# Minibinder design against bacterial ribonuclease H

A tryptophan on a helix stands out at this site, offering a binder both a broad ring to lie against and a hydrogen-bond donor. It belongs to bacterial ribonuclease H, an enzyme that cleaves the RNA strand of RNA–DNA hybrids.

Target sequence: MKSHATFVFADGACSGNPGPGGWGVIIATPDGQVVELGGHEPETTNNRMELTAVGKALRHLEATPGPLHIHTDSTYVIQGITRWAFGWSKRGWKTADGKEVANTAYWKRLMALLAQRKQVHTGEAAAVEWHYVRGHVGVPGNERVDAIAVSFSRGKGQRLYTGALSTYEVDIHDVPEDTSVPEESPKQREAKAKAHSYLSQVGRSVKRHATWAACERRVKGVSDARFKKTRSAEDEAQILDDWGVRPEDVQSED

Starting binder, a helical protein of 85 residues: DFSIEDVEDVIDEIDEDDKEKFKELRWIVRSYQMSDNTDEDLEEIFERLSKAFSKDIADRFFLLLRGGFDQDLLQFTEEKIEELD

A model of the two together, with the target as the first chain:
């Protein structure tokens, strides 16, 4: 059952969000060597530590030809690097509301490391595969790297292994056959209509918003506030009529 | 694959007396239902889950939302909030 791939496990931990954090990495190379890495951050977040762990692994493996099989229990990391980050980069790392994407510096660093691999290696040697493993279900490499990350988050790291695979106590190649992240339900995707607008009502004041975020900011925590997603200009008019509100009395978004 | 039992299981892992976490979950589920679920919207949903819950619970809620269990999550969350009144 020997693989020509380098096996990587990466994990982040944080005692609070934000708070003290730690990260851990296990690397098993095809030549039968294992390296454990780990570190502490005094003030960070769970997601930042997950990104940091993967970045540390890629940096350590910079000159090591792939394929690399990177295992993580972070859906944030996998969704971001396989789906979100390319779009964010093209749009200048801004959300629809013009705010900076969370953790932009961490994403940029990670993408730069991946791009660097394609410059140094070619073909299969440049390949990186992303593998999701559910946390706390007995995947040995993930359990060990979680223990490393947690120990560093507490300010007292565990002893880190460096040596031969043959003397390594963790069964690093024992991974599930299916390591994909579940996809969105096709039924839910088709049923969900894009918004035409969002309406909010606070007291007698009715506003139209272009985004849910703007609408939510107005109504969250406000007693007797109303809100509605509209699907067309006609739908909006019907909702306003149902509310007893004239279209000319609707204020535009702030 | 997820089921209605997975919804109940993850809800039951929240401290049953923590009304504020259930209220925040309700707004997160509402935000998922109301938004266009662009990549930016989904990242924001995940960040809110991560701030309110542990890593494992946040991941499970996110996957349940993506799996079409948003109405079930909303219903169980509402029931928990009513029990605490």
């Amino acid at each position: 059952m020997k693989s020509h791939a380098t096996f990587v496990f990466a994990d982040g931990a944080c005692s609070g969000n934000p708070g003290p954090g730690g990260w851990g990495v296990i690397i098993a190379t095809p030549d039968g060597q294992v390296v454990e890495l780990g570190g502490h951050e005094p003030e960070t977040t769970n997601n930042r530590m997950e990104l940091t762990a993967v970045g540390k692994a890629l940096r350590h493996l910079e000159a090591t030809p792939g394929p690399l099989h990177i295992h993580t229990d972070s859906t944030y990391v996998i969704q971001g690097i396989t789906r979100w980050a390319f779009g964010w980069s093209k749009r200048g790392w801004k959300t629809a509301d013009g705010k900076e994407v969370a953790n932009t510096a961490y994403w940029k660093r990670l993408m730069a490391l991946l791009a660097q691999r394609k410059q140094v290696h070619t073909g299969e040697a440049a390949a990186v595969e992303w593998h999701y493993v559910r946390g706390h279900v007995g995947v040995p490499g993930n359990e060990r790297v979680d223990a490393i990350a947690v120990s560093f988050s507490r300010g007292k790291g565990q002893r880190l292994y460096t040596g031969a695979l043959s003397t390594y106590e963790v069964d690093i190649h024992d991974v599930p056959e299916d390591t994909s992240v579940p996809e969105e339900s096709p039924k839910q995707r088709e049923a969900k209509a894009k918004a035409h607008s969002y309406l909010s009502q606070v007291g007698r004041s009715v506003k139209r918003h272009a985004t849910w975020a703007a609408c939510e900011r107005r109504v969250k925590g406000v007693s007797d506030a109303r809100f509605k997603k509209t699907r067309s200009a006609e739908d909006e008019a019907q909702i306003l009529d149902d509310w007893g509100v004239r279209p000319e009395d609707v204020q535009s978004e702030d | 694959d997820f089921s209605i039992e997975d919804v109940e299981d993850v809800i039951d892992e929240i401290d049953e007396d923590d009304k504020e976490k259930f209220k925040e979950l309700r707004w997160i589920v509402r935000s998922y239902q109301m938004s266009d679920n662009t990549d930016e919207d989904l990242e924001e949903i995940f960040e809110r889950l991560s701030k309110a819950f542990s890593k494992d619970i946040a991941d499970r809620f996110f996957l349940l939302l993506r799996g079409g269990f948003d109405q079930d999550l909303l219903q169980f969350t509402e029931e928990k909030i009513e029990e605490l009144d």

All structures and binding effects here are computed, not measured in a laboratory. Every mutation is in the binder, and each trial modifies the running best, initially the starting design.

Trial 1. Modeling suggests that, upon L42→Q + E43→H + F46→M + G67→K, the binder gains affinity. H43 keeps the glutamate's contacts with target W84 and W88, adds A102 and hydrogen-bonds to Y76, so a ring may suit this aromatic patch better than a carboxylate. Binder Q42 settles against target W84, M46 stays on target Y76, and K67 only grazes a target loop. No mutation can be credited alone, and all four carry forward.

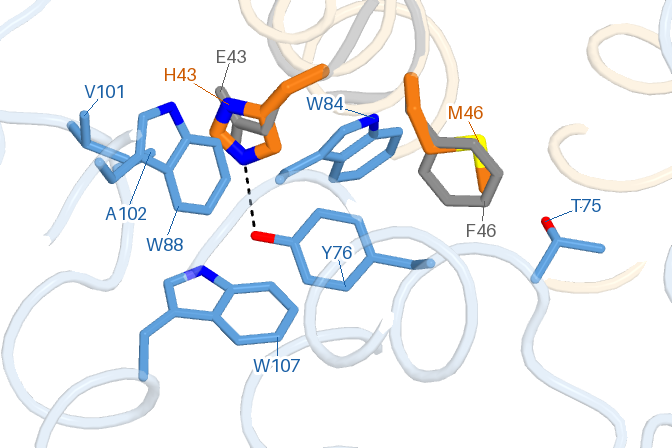
E43→H and F46→M, with old side chains in gray, new ones in orange and target residues, including Y76, W84 and W88, in blue. Here and below, any dashes link polar atoms that lie close in one sampled model; the text follows the consensus of the predictions, so the two can differ.

Trial 2. S35→N + D39→L + K55→L + D59→N seems to diminish predicted affinity sharply. Binder K55 forms salt bridges with target D11, E50 and D73, which leucine cannot do. Binder positions 39 and 59 also lose their hold, and 35 is left with only glancing contacts. Withdrawing a positive charge from the acidic cluster is a plausible cause, though it is not tested alone.

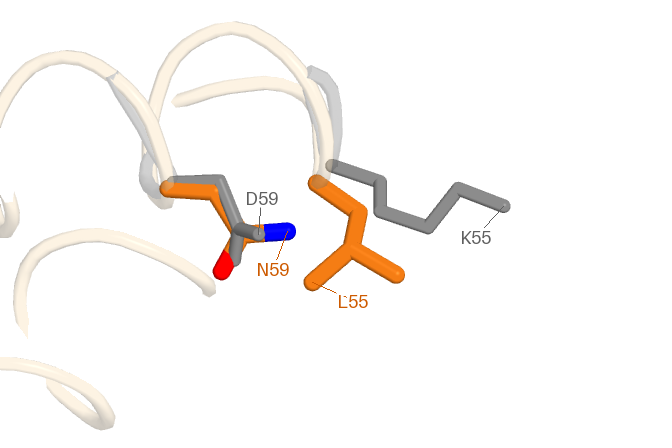
K55→L and D59→N, with the old binder laid onto the new pose and no target residue near enough to draw.

Trial 3. Predicted binding after Y32→F is on par with that of the running best. Phenylalanine gives up the hydrogen bond to target E184 but still rests on Q188, suggesting that the hydroxyl is dispensable. The tyrosine stays.

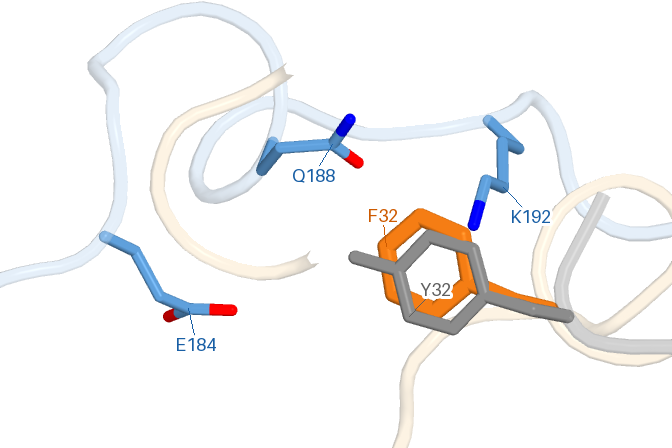
Y32→F beside target E184, Q188 and K192.

Trial 4. Under E40→K + E47→Q, the interface is expected to become much weaker. Binder E40 loses its hydrogen bond to the backbone of target A96, and E47 loses its bonds to target Y76 and N103. Binder H43 also comes away from Y76. Removing both acids may unsettle helix 3 on the aromatic patch, but their shares cannot be separated here.

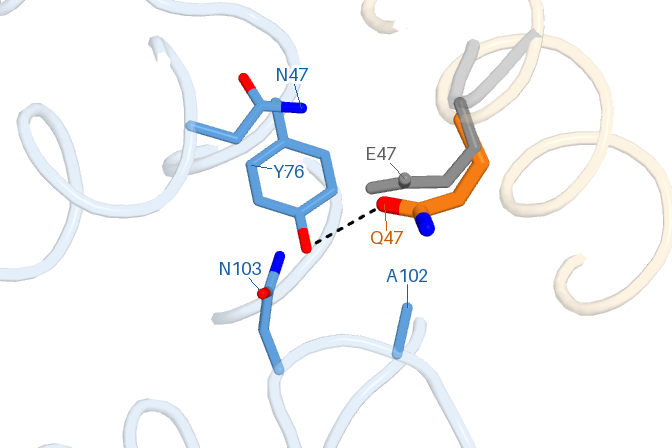
E47→Q beside target N47, Y76, A102 and N103.

Trial 5. Modeling suggests that, upon R66→I, the binder gains affinity. At the end of helix 4, isoleucine keeps the contact with target E184 and the backbone bond to S185, while losing a hydrogen bond to P182. Binder Q42 gains a bond to target R83. In the starting design the arginine lies near R83, so relief of charge repulsion may contribute. I66 carries forward.

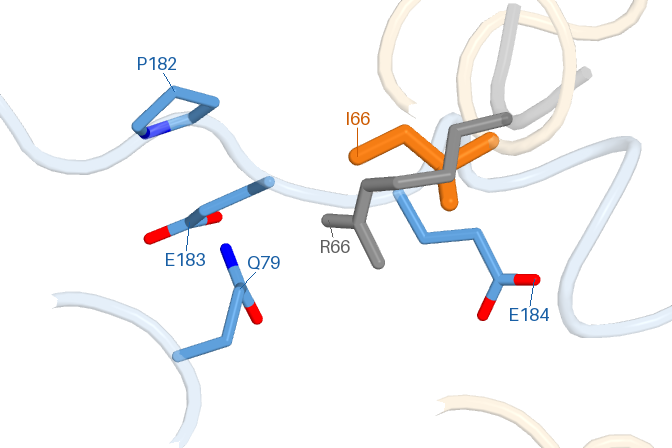
R66→I beside target Q79, P182, E183 and E184.

Trial 6. R30→I + D59→N seems to enhance predicted affinity. On helix 2, I30 lies against target W212 and F227, a nonpolar surface that the arginine hardly reaches. On helix 4, N59 keeps its bonds to target T75 and adds one to the backbone of D73, plausibly because an amide can donate hydrogen bonds where a carboxylate cannot. Either mutation could account for the gain, and both are kept.

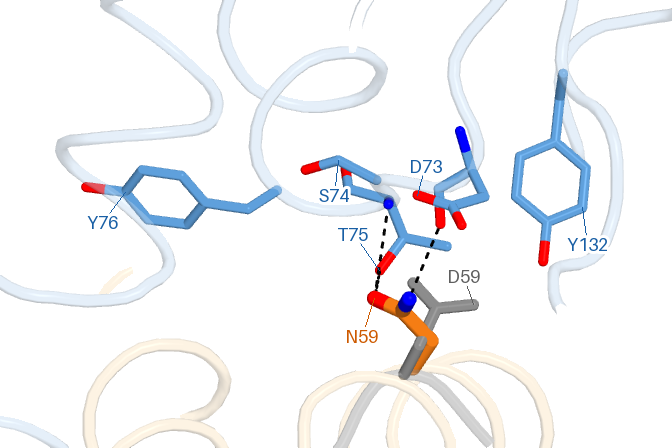
D59→N beside target D73, S74, T75, Y76 and Y132.

Trial 7. Predicted binding after S35→T + N37→H + Q75→K is better than that of the running best. In the loop following helix 2, T35 adds contact with target W212, and H37 lies against target E184 as well as K192. The bulkier side chains may fill this region better. Binder position 75 has no lasting contact before or after. All three carry forward.

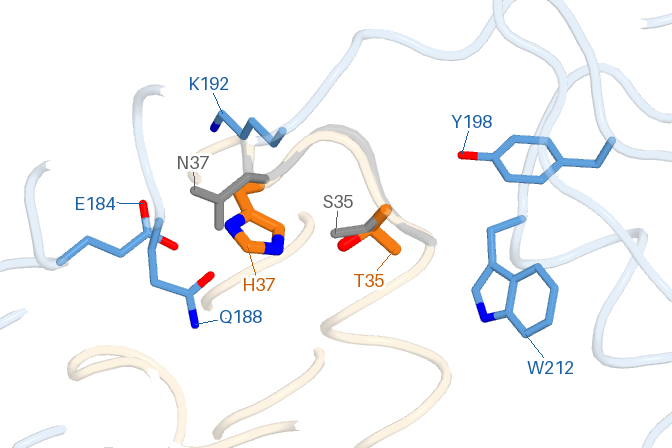
N37→H and S35→T among target E184, K192, Y198 and W212.

Trial 8. Under D56→K + I66→L, the interface is expected to become neither stronger nor weaker. Binder position 56 touches target H136 with either charge. L66 preserves most of the isoleucine's contacts, including the backbone bond to target S185, so either aliphatic shape appears to fit. Neither mutation is kept.

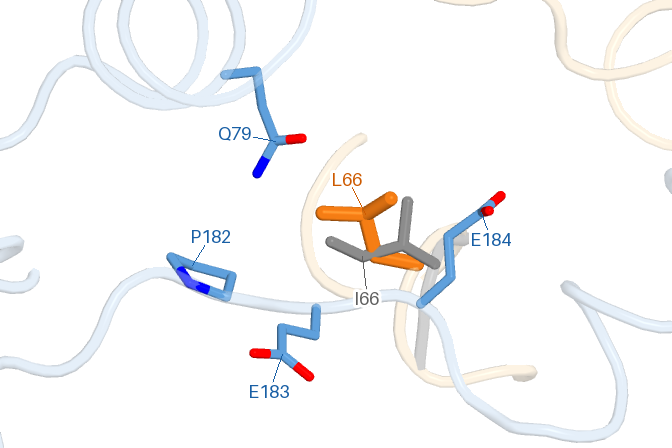
I66→L beside target Q79, P182, E183 and E184.

Trial 9. Modeling suggests that, upon E47→K, the binder retains its affinity. Lysine leaves target Y76 and touches only A102. Tolerance of this charge reversal points to E40→K as the likelier problem in trial 4, although the background and the substitution at 47 differ. Binder E47 stays.

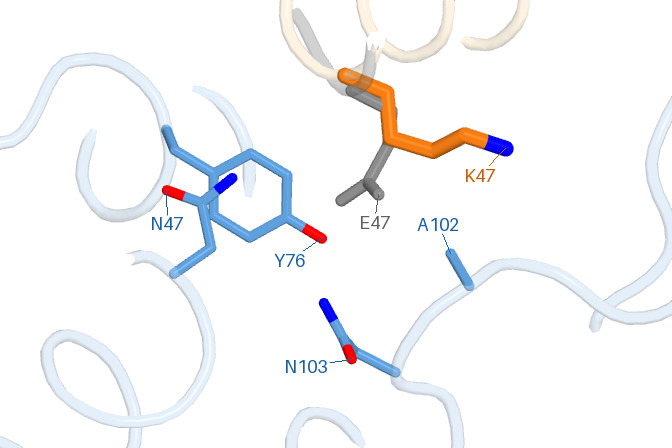
E47→K beside target N47, Y76, A102 and N103.

Trial 10. E24→I + D36→P seems to diminish predicted affinity greatly. Binder E24 loses its salt bridge to target K220, while D36 loses its bridge to target K229 and its bond to the backbone of A195. Proline may also distort the loop, since binder M34 loses its backbone bond to K229. This lysine-rich region appears to favor acidic partners.

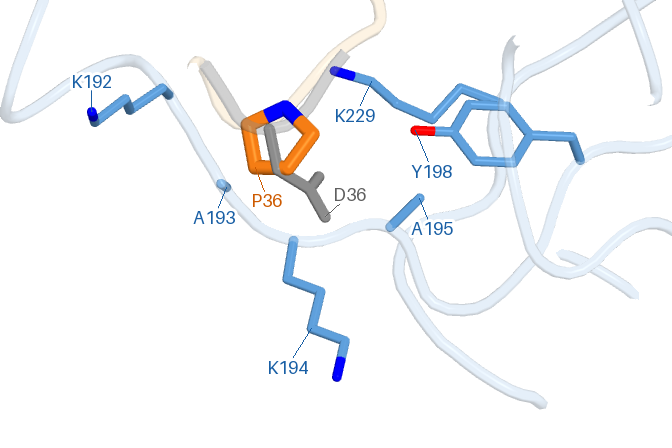
D36→P among target K192, K194, A195, Y198 and K229.

Trial 11. Computed binding after L65→M is on par with that of the running best. This helix 4 position bonds to target Q188 through its backbone, which probably explains why the swap matters little. The leucine stays.

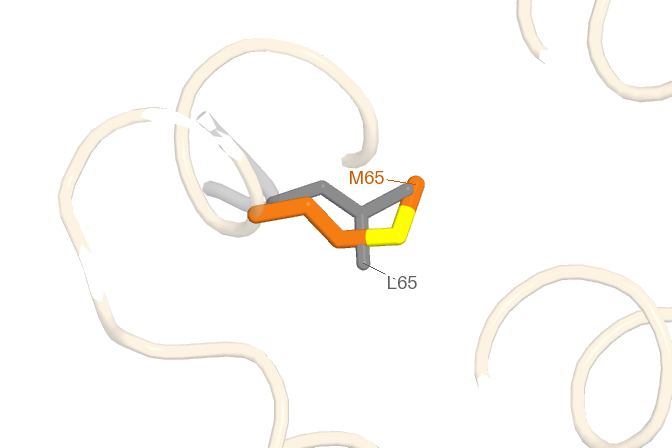
L65→M, with no target residue near enough to draw.

Trial 12. Under T38→Q + K67→S, the interface is expected to become weaker. Serine drops the lysine's hydrogen bond to the backbone of target E183, and binder L65 loses its bond to target Q188. Binder loop position 38 makes no lasting contact in either form, so the contacts cannot explain any part it plays.

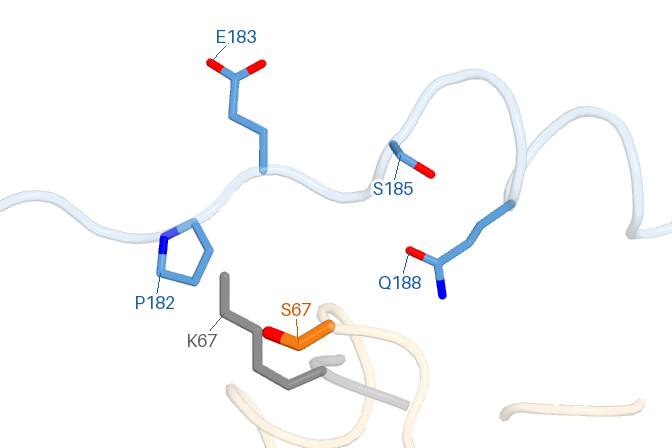
K67→S beside target P182, E183, S185 and Q188.

Trial 13. Modeling suggests that, upon Y32→F + K67→S, the binder retains its affinity. Hydrogen bonds to target E184 and E183 disappear at no evident cost. Since S67 is tolerated here, the loss in trial 12 may stem from T38→Q or from that pairing. The running best is unchanged.

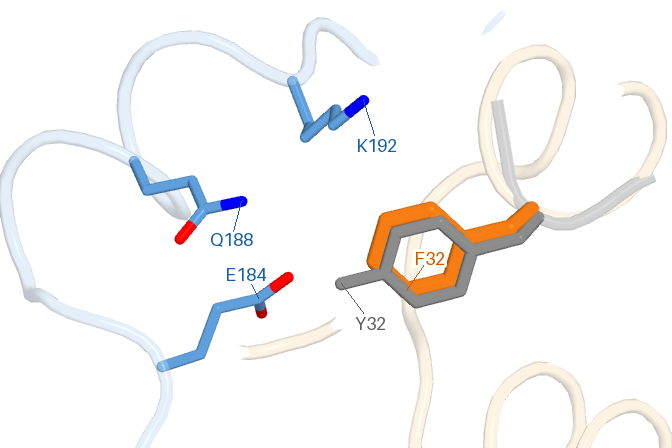
Y32→F near target E184, Q188 and K192.

Trial 14. Y32→N + R48→H seems to diminish predicted affinity. Binder N32 hardly reaches target Q188, and H48 lacks the arginine's salt bridge to target E216. The links from binder E24 to target K220 and from binder S31 to target E216 also go. Because position 32 sheds contacts harmlessly in trial 13, losing R48 is the likelier cause, though unproven.

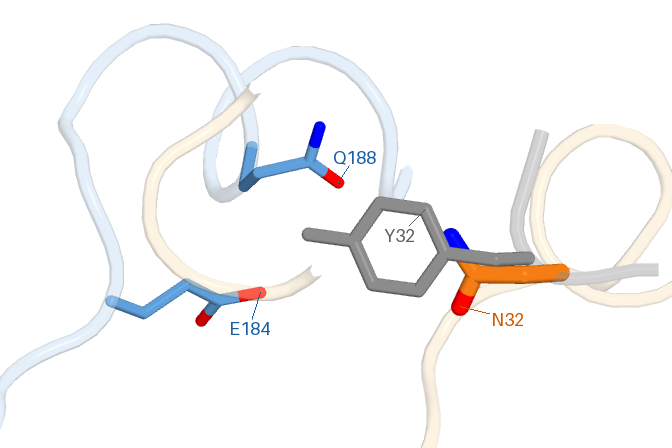
Y32→N beside target E184 and Q188.

Trial 15. Predicted binding after D36→M + R48→E + K67→H is far worse than that of the running best. Binder M36 cannot form the salt bridge to target K229, and E48 replaces the partner of target E216 with a like charge. Binder H67 only brushes target E183. The two broken charge pairs offer a reasonable explanation.

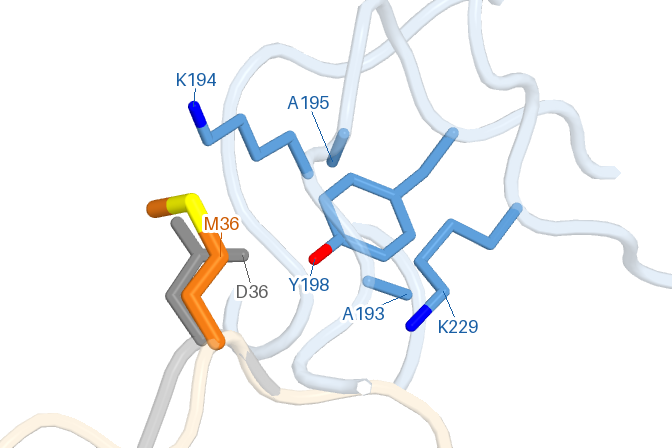
D36→M among target K194, A195, Y198 and K229.

Trial 16. Under D36→T + K51→L, the interface is expected to become weaker. Threonine still touches target K194 but loses the bonds to A195 and K229. Binder position 51 merely grazes target N17 either way, so the missing aspartate probably matters more.

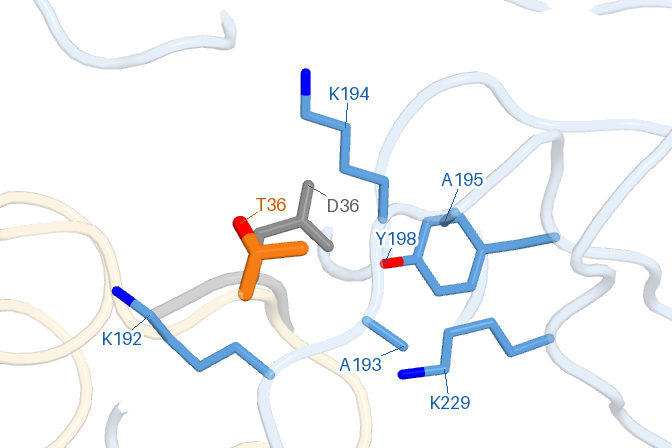
D36→T among target K192, K194, A195, Y198 and K229.

The best design overall comes from trial 7 and is predicted to bind far better than the start, with a confidently modeled interface. It carries R30→I + S35→T + N37→H + L42→Q + E43→H + F46→M + D59→N + R66→I + G67→K + Q75→K.

Final sequence: DFSIEDVEDVIDEIDEDDKEKFKELRWIVISYQMTDHTDEDQHEIMERLSKAFSKDIANRFFLLLIKGFDQDLLKFTEEKIEELD

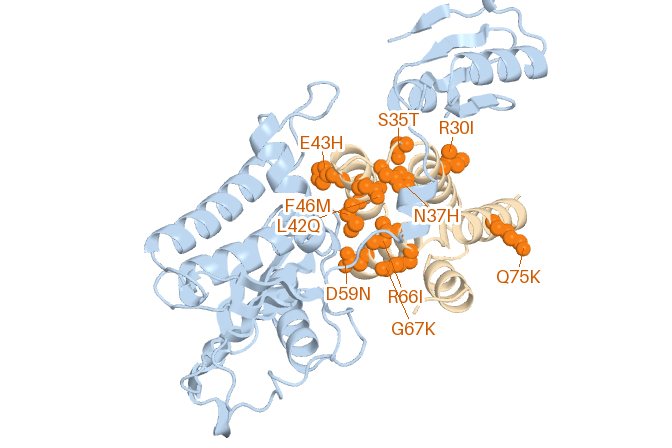
The final complex, with the target in pale blue, the binder in pale orange and side chains that differ from the start as orange spheres.

The predictions favor a binder that covers target W212 and F227 with nonpolar side chains, here W27, I30 and M34. Around these they favor complementary charges: acids at binder 24 and 36 for target K220 and K229, and arginine at binder 48 for target E216. Every trial replacing D36 or R48 lowers predicted affinity, though always alongside other mutations.

Elsewhere, the favored design sets binder H43 among target Y76, W84 and W88, an acid at 40 near target R91, lysine at 55 in the target's acidic cluster and an amide at 59 beside target T75. An aliphatic residue in place of arginine at binder 66 is the only gain traced to a single mutation. Binder positions 32, 47, 56, 65 and 67 tolerate some variation. The predictions argue against stripping or reversing the charges at 24, 36, 40, 48 and 55, and for caution with proline or other changes at loop positions 36 and 38.